# Side-chain changes in a minibinder against YgfZ

The target is the folate-binding protein YgfZ from Alphaproteobacteria.

Target sequence: MIEIHKNRAIITLSGPERQSLLQGIITNNIDRLNHEPAIYSALLTPQGKFLYDFILSERDNSIYMDCEAQFQPALLQRLMMYRLRRDVEILDRNEQYTIITSSQPLDEYGFSFSDPRYPDLGYRAIVENMPEGSNDKPYHMRRISLGIPEGTHDFIMDKSTILEGHFEALNGVDFKKGCYVGQEVTARMKYRGKVKKQMFPVTLSGSAPEFGSFIMDKNGNKIGDLRSRCDKNAIALFNVEKMEFGKEYSCCDIKVTPFMPAFLKEKRHE

Starting binder sequence: MSKEEKKIIKEIEEEFDKLVDIVYDLDEAVKKAFKGSDDYEEFLKLEAEIGLIFRGLYKRKKELLKKV

Structure prediction before any mutation:
Amino acid sequence: MIEIHKNRAIITLSGPERQSLLQGIITNNIDRLNHEPAIYSALLTPQGKFLYDFILSERDNSIYMDCEAQFQPALLQRLMMYRLRRDVEILDRNEQYTIITSSQPLDEYGFSFSDPRYPDLGYRAIVENMPEGSNDKPYHMRRISLGIPEGTHDFIMDKSTILEGHFEALNGVDFKKGCYVGQEVTARMKYRGKVKKQMFPVTLSGSAPEFGSFIMDKNGNKIGDLRSRCDKNAIALFNVEKMEFGKEYSCCDIKVTPFMPAFLKEKRHE
Amino acid sequence: MSKEEKKIIKEIEEEFDKLVDIVYDLDEAVKKAFKGSDDYEEFLKLEAEIGLIFRGLYKRKKELLKKV
Repeated sequence: MIEIHKNRAIITLSGPERQSLLQGIITNNIDRLNHEPAIYSALLTPQGKFLYDFILSERDNSIYMDCEAQFQPALLQRLMMYRLRRDVEILDRNEQYTIITSSQPLDEYGFSFSDPRYPDLGYRAIVENMPEGSNDKPYHMRRISLGIPEGTHDFIMDKSTILEGHFEALNGVDFKKGCYVGQEVTARMKYRGKVKKQMFPVTLSGSAPEFGSFIMDKNGNKIGDLRSRCDKNAIALFNVEKMEFGKEYSCCDIKVTPFMPAFLKEKRHE
Repeated sequence: MSKEEKKIIKEIEEEFDKLVDIVYDLDEAVKKAFKGSDDYEEFLKLEAEIGLIFRGLYKRKKELLKKV
């Protein structure tokens, strides 16, 4: 089944300095597009807080930035402020392109790729002509059941950090690349301190409470808050030191049980 | 690594932390000055400049530490 994403938008960056511009402001290494069809990344505040995530791909000497449509105008303005005098054309392409996804390959749509975050998310394509398909709910059910955070469904702009959302495990950050805006604080969180809060998938005993609802332990202490929700699955932010996988917590009289997502499980080998 | 090299590294990191804290305080002042303002374009321009300052400090710190 093809899922049609009316809430995604496309910005294109064209011109000889497009990669050098992005390399200095995004969390991932743009050089990976020389070897991979798409990469996941984000733009941060100067203080290292989450603003926008996106999937980047390159075709015909243009970089395509697949982002949340609601925030595409603001993201475009930020890109223009960082461009300065670089030879890069940055354009809104929302009227020309639509994002589609599927759990099955999209090879017949010539500009398609496996999701760069995690293989079980399936495939994405950037298309000029909208095919027949469903809305994006089946995609989000798949994403949330896998525990994969995405955009403002899970992150709070200017407050969340990308480490809370597992950008390292989801291939959204490169700690060994050259310098980018927001890196100093992000690197300090990784190497100096513990990441104290992280997002995890949960199962719910009933109808999902609102975004931001507090998750409480048996003693009434807040240990987290609810983020994106779909049916009886959700993503929640937890204080990692206070939570246990498989343990039942409460949120507005609903039982909430976190579980370890597959993308975080480490291989054990001899 | 010698005792003297470890001391130099620590001093470099401490001085760059002070510079980062100053730029952080400047960013907080910019945010405060533009709270409720309609001039979003000027705010974004200043935020971009501050972001580039942070990036420059991080780059220079790493370059200097390599010399030790």

Every structure and binding outcome here is computed, and none has been measured.

## Round 1: E28D

How does the E28D variant stack up against the starting design? Behind it, in predicted binding. E28, on the binder's first helix, hydrogen-bonds to Q47 in a target loop. Aspartate keeps the charge but is one carbon shorter, and the variant cannot be placed reliably on the target. Reach may be the difficulty in this particular design. The starting sequence remains the current lead.

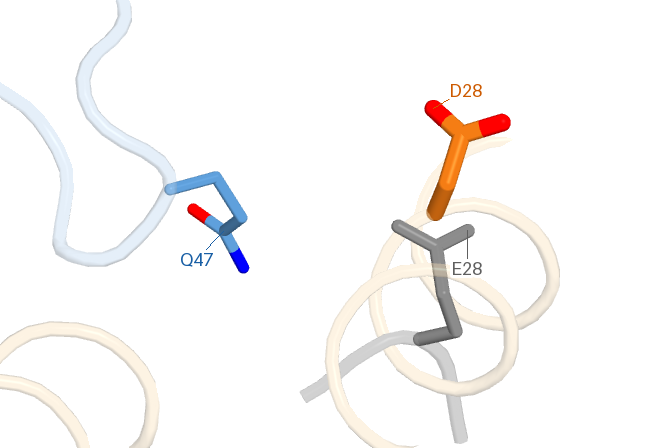
E28D beside target Q47, with the old side chain in gray, the new one in orange and the target in blue. These views use one predicted model apiece and draw its polar contacts as dashes; only those that persist from model to model count as bonds in the text.

## Round 2: L44Q

Does L44Q push affinity up or down? Down, the prediction says. L44, on the binder's second helix, rests against Q77 and R78 of a target helix. Both have polar tips, but their carbon stems offer leucine a greasy surface. Glutamine brings an amide that probably suits that surface less well, and the binder's position becomes uncertain. L44 stays.

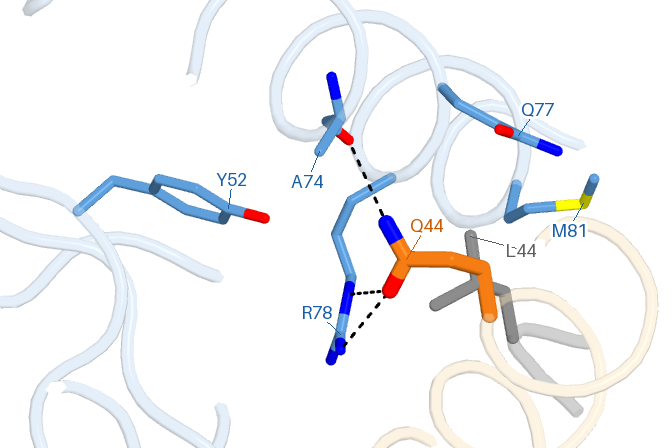
L44Q among target residues Y52, A74, Q77, R78 and M81.

## Round 3: R55Y

Does R55Y make the binder hold the target better? No, it is predicted to bind far worse. The binder's R55, on the second helix, hydrogen-bonds to the backbone of target G24 and lies against G24, C179 and Y180. Tyrosine replaces a flexible chain and its charged tip with a rigid ring that probably cannot copy this arrangement. No dependable bound structure emerges, and R55 is kept.

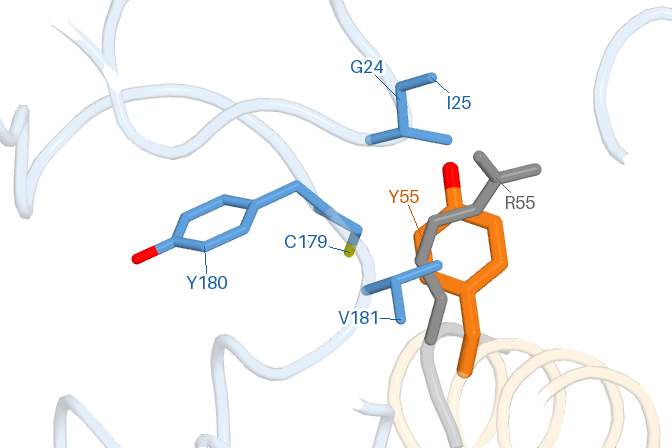
R55Y with target G24, I25, C179, Y180 and V181.

## Round 4: F54D

Is this binder improved by F54D? It appears so, as predicted binding rises. On the second helix, F54 leans on target P46, whereas D54 accepts a hydrogen bond from the backbone of target G182. That glycine sits just before a helix, where free backbone NH groups often welcome a carboxylate.

Elsewhere, binder D21 and E47 gain salt bridges to target R188 and R78 respectively, and binder Y24 meets target V185 while losing its hydrogen bond to Q47. These shifts may share in the gain. The F54D variant becomes the current lead.

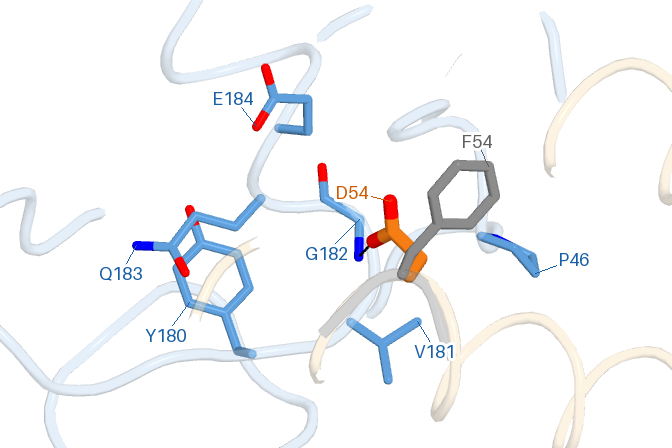
F54D near target P46 and the stretch from Y180 to E184.

## Round 5: R55K

Where does R55K stand against the current lead? Far behind it, in predicted binding. The binder's R55 bonds to the target's G24 backbone and now touches V181 as well as C179 and Y180. Lysine keeps the positive charge, yet the variant finds no convincing place on the target. Charge alone seems insufficient, which points to arginine's longer reach and flat, hydrogen-bonding guanidinium group. The change is dropped.

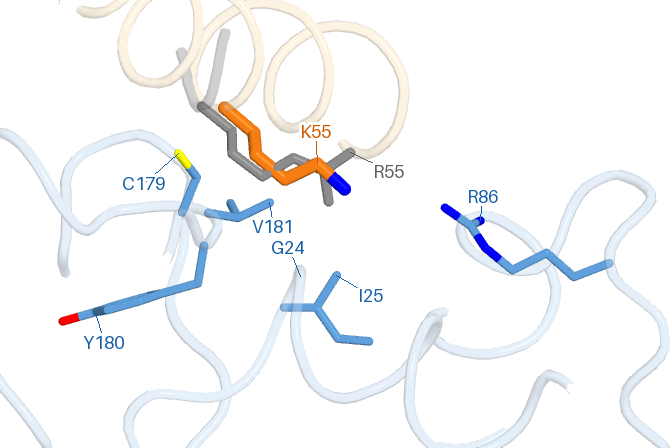
R55K with target G24, I25, R86, C179, Y180 and V181.

## Round 6: R55L

Which way would you expect R55L to move affinity? Sharply down, by the prediction. Leucine removes a possible repulsion between binder R55 and nearby target R86, but its side chain cannot bond to the target's G24 backbone. The modelled complex becomes unreliable, suggesting that arginine's contacts are worth much more than any relief of like charges. The current lead stands.

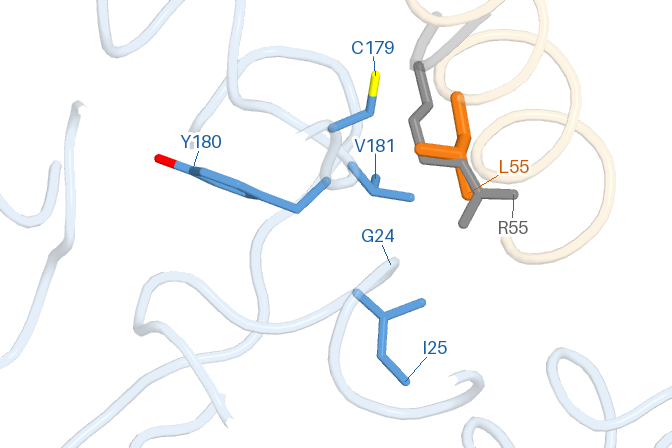
R55L beside target G24, I25 and C179 through V181.

## Round 7: E28D

Does E28D help when the binder already carries D54? Yes, predicted binding goes up. D28 hydrogen-bonds to target Q47 just as E28 does, and the backbone of binder Y24 gains a bond to the same glutamine. Perhaps the shorter side chain lets the first helix settle closer once D54 secures the second. The same change hurts in round 1, so its effect depends on the surrounding design. F54D+E28D is now the current lead.

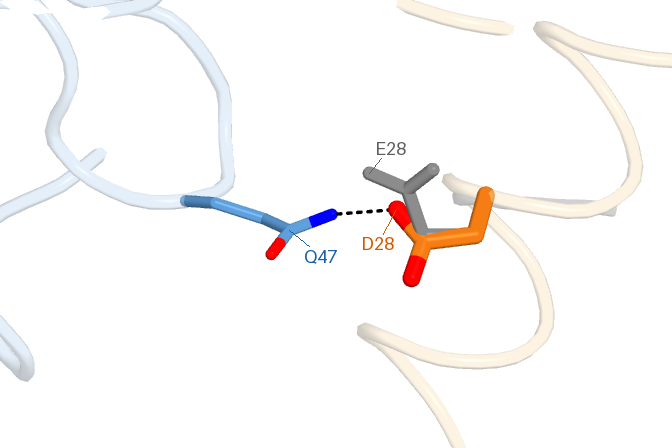
E28D, made alongside D54, next to target Q47.

## Round 8: R55I

Is R55I an improvement? It appears not, for predicted binding worsens greatly. Isoleucine is short, branched and nonpolar, with nothing to replace arginine's bond to target G24, and it probably falls short of the target loop from C179 to V181. The variant has no trustworthy placement, so its own contacts cannot be read. The binder keeps R55.

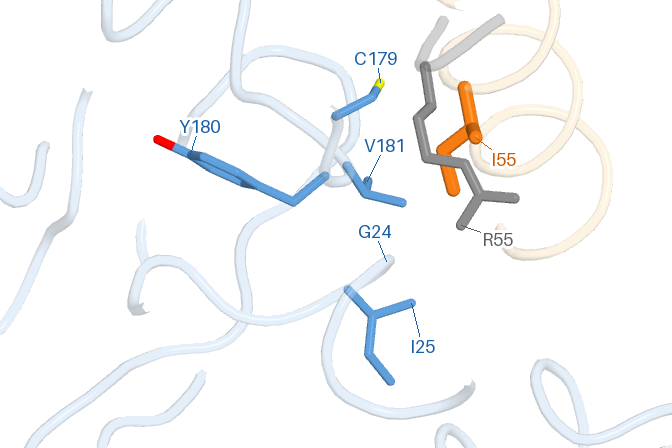
R55I facing target G24, I25, C179, Y180 and V181.

## Round 9: V20F

How does V20F compare with the current lead? It comes out ahead in predicted binding. Valine and phenylalanine at this first-helix position both lie against target E184, and the larger ring may cover more of that glutamate's carbon stem.

Binder L44 also picks up target M81, while binder E47 loses its salt bridge to R78 and binder Y58 loses touch with target A187. These mixed shifts do not settle the cause. F54D+E28D+V20F becomes the current lead.

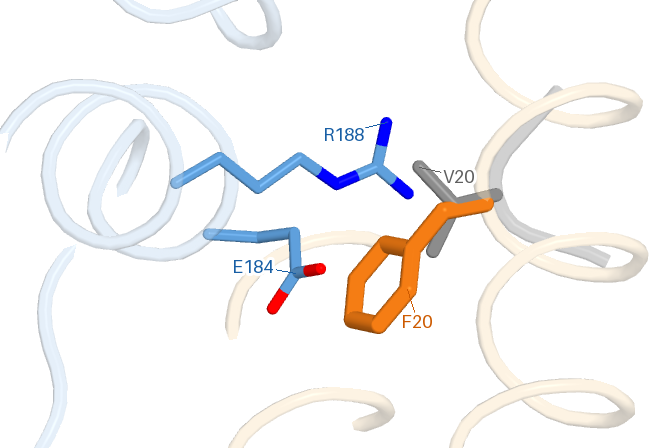
V20F beside target E184 and R188.

## Round 10: L44H

Would you say L44H raises affinity or lowers it? It lowers predicted affinity a great deal. Histidine still touches target Q77 and R78, and even hydrogen-bonds to R78, but gives up leucine's contact with M81. Binder Y40 also parts from target Q77, and binder D21 from target R188. A small polar ring may be a poor match for this greasy patch, so an added hydrogen bond is no guarantee of a gain. L44 is retained.

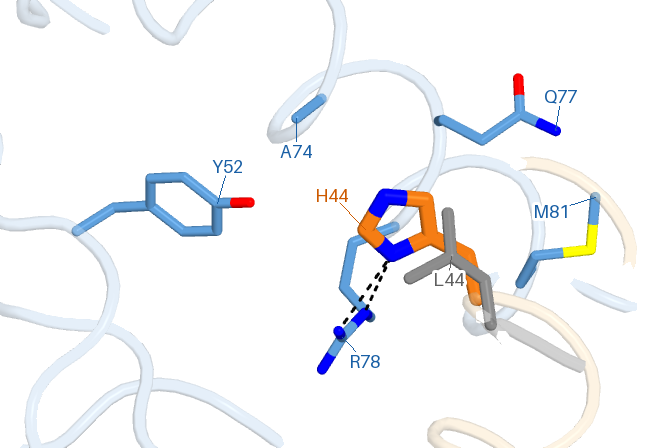
L44H among target Y52, A74, Q77, R78 and M81.

## Round 11: D21A

Does D21A make the binder bind better? No, predicted binding stays about the same. D21, on the first helix, forms a salt bridge with target R188, while alanine makes no lasting contact. The bridge seems dispensable, perhaps because binder D17 also pairs with R188, or because water competes well for such charges. The current lead is unchanged.

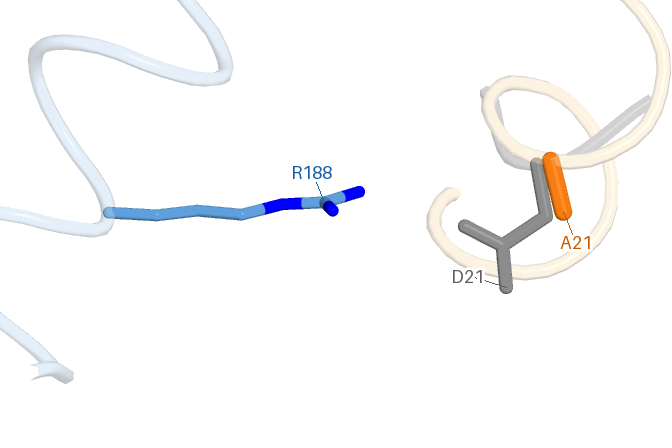
D21A opposite target R188.

## Round 12: D54M

Does the binder benefit from D54M? Apparently not, since predicted binding falls steeply. Methionine has no carboxylate to take over the hydrogen bond from the target's G182 backbone, and the binder's placement becomes doubtful. Like phenylalanine, it offers a nonpolar group where the target seems to prefer a strong hydrogen-bond acceptor. D54 stays.

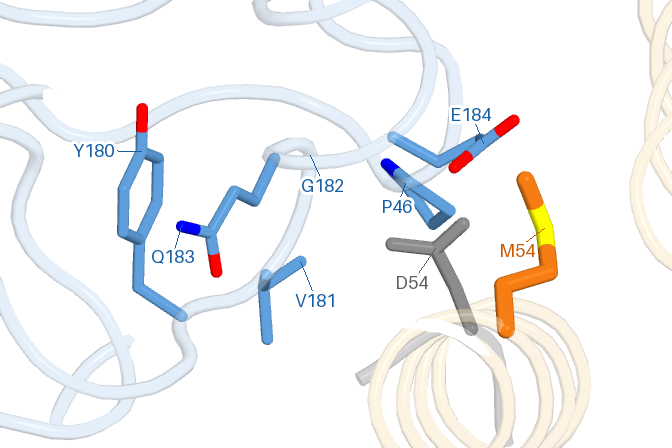
D54M, with the variant laid onto the earlier design's pose, near target P46 and Y180 through E184.

## Round 13: Y24F

How does Y24F fare against the current lead? It falls behind in predicted binding. This first-helix residue loses only its hydroxyl, and it keeps both its backbone bond to target Q47 and its contacts with Q47 and V185.

Elsewhere, binder L44 loses target M81, binder D27 and D54 meet target P46, and binder E47 regains target R78. The contacts do not clearly explain the decline. Y24 is kept.

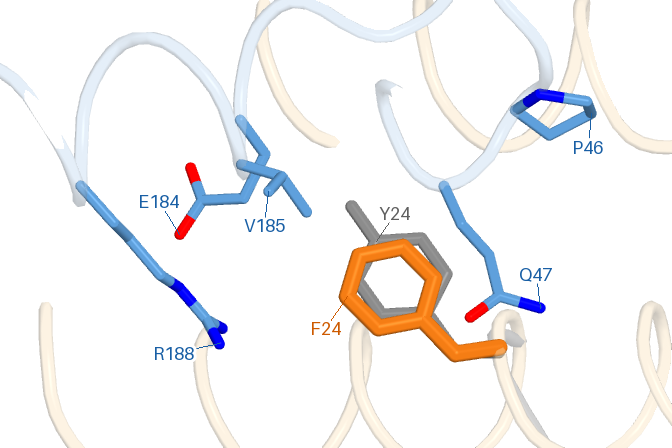
Y24F with target P46, Q47, E184, V185 and R188.

## Round 14: D17E

Does D17E send affinity up or down? In neither direction, the prediction suggests. On the first helix, D17 forms salt bridges with target R188 and R192 while sitting near the like charge of E184. The longer glutamate keeps the R192 bridge, simply rests against R188 and no longer crowds E184. A lost attraction and an eased repulsion may cancel out. The current lead keeps D17.

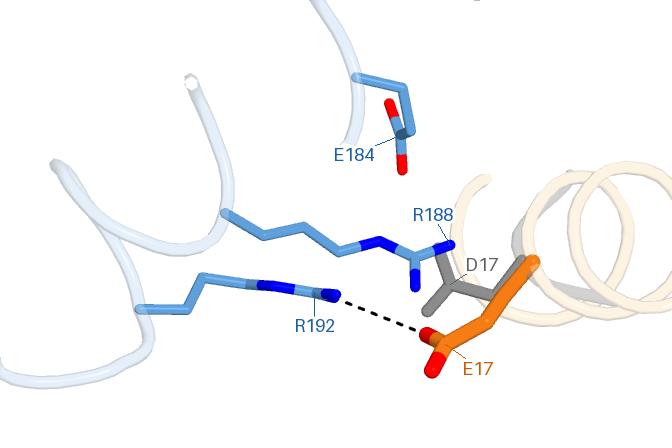
D17E near target E184, R188 and R192.

## Round 15: D54E

Does D54E tighten binding? No, it is predicted to stay much the same. Where aspartate bonds to the backbone of target G182, glutamate nestles against that glycine and bonds to the backbones of G182, Q183 and E184. Binder E47 regains its bridge to target R78, but binder D21 and L44 lose target R188 and M81 respectively. Having a carboxylate here seems to matter more than how many bonds it makes. D54 remains.

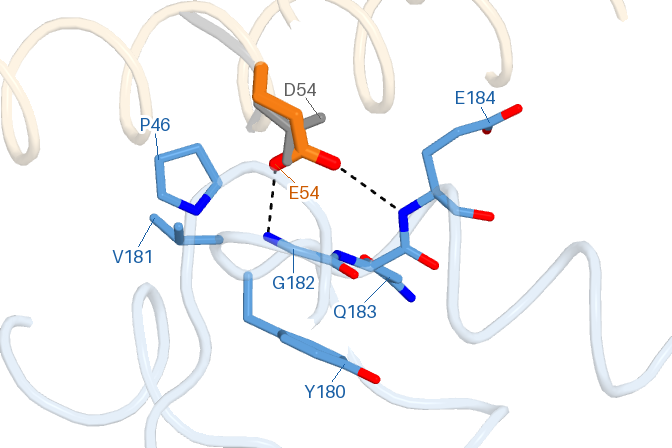
D54E beside target P46 and Y180 through E184.

## Round 16: D17N

Is the design better for D17N? It appears not, as predicted binding hardly moves. Neutral asparagine trades the salt bridges to target R188 and R192 for a hydrogen bond to R188, and binder D21 loses its own bridge to that arginine. The like-charge pairing with target E184 goes too. This cluster of charges appears to contribute little on balance, and the change is not carried forward.

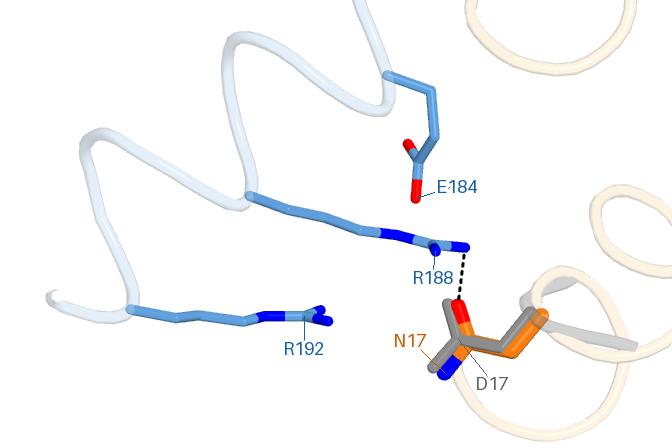
D17N with target E184, R188 and R192.

## Round 17: L44Y

How does L44Y stack up against the current lead? Roughly level in predicted binding. Tyrosine keeps target Q77 and R78 and touches A74 in place of M81. Binder Y40 loses target Q77, while binder D27 gains target P46. Tyrosine and histidine both give up M81, so that loss alone is unlikely to explain histidine's result. A sufficiently broad nonpolar surface may be what counts. L44 stays.

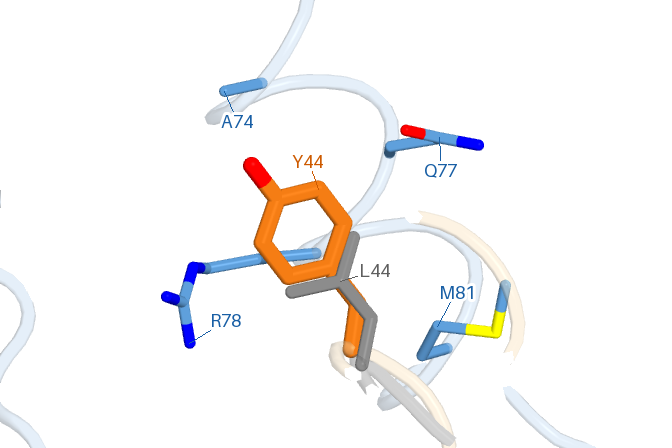
L44Y against target A74, Q77, R78 and M81.

## Round 18: D21E

Which way does D21E push affinity? Neither way, by the prediction. Glutamate preserves the salt bridge to target R188, while binder K61 comes near the like charge of target R192. With alanine also tolerated, position 21 seems to have little influence. The current lead holds.

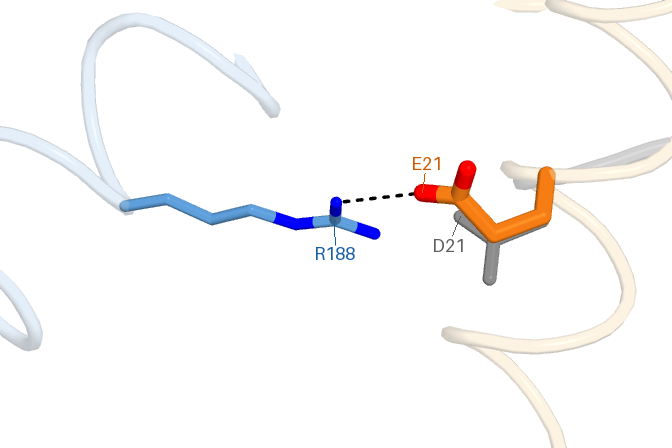
D21E opposite target R188.

## The design with V20F+E28D+F54D

The best design of the series carries V20F+E28D+F54D. It is predicted to bind far better than the starting design, and its interface is modelled with confidence.

Final binder sequence: MSKEEKKIIKEIEEEFDKLFDIVYDLDDAVKKAFKGSDDYEEFLKLEAEIGLIDRGLYKRKKELLKKV

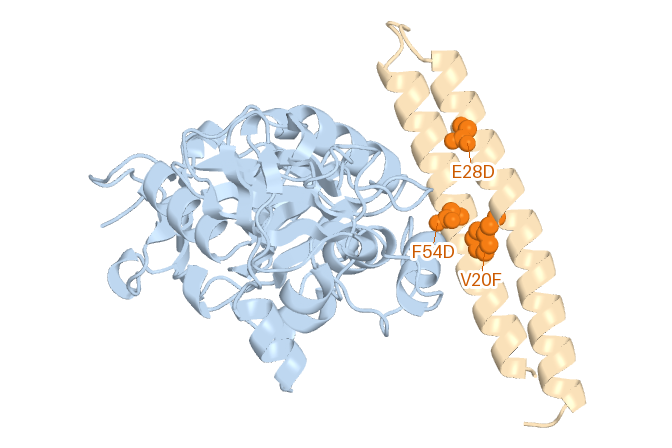
The whole final complex, with the target in pale blue, the binder in pale orange and the side chains changed by V20F+E28D+F54D as orange spheres.

So what does this target want from a binder? Above all, the predictions favor two neighbors on the binder's second helix that bond to the target's backbone: arginine at 55, reaching G24, and aspartate or glutamate at 54, reaching G182. On the same helix, they favor leucine or tyrosine at 44, against target Q77 and R78.

On the first helix, they favor phenylalanine over valine at 20, against target E184, and tyrosine over phenylalanine at 24, beside target Q47 and V185. Aspartate at 28, bonded to Q47, is preferred once D54 is present. Binder positions 17 and 21 are more forgiving, and either can lose its charge at little predicted cost.

The predictions argue against replacing the binder's R55, even with lysine, against nonpolar phenylalanine or methionine at 54, and against polar glutamine or histidine at 44.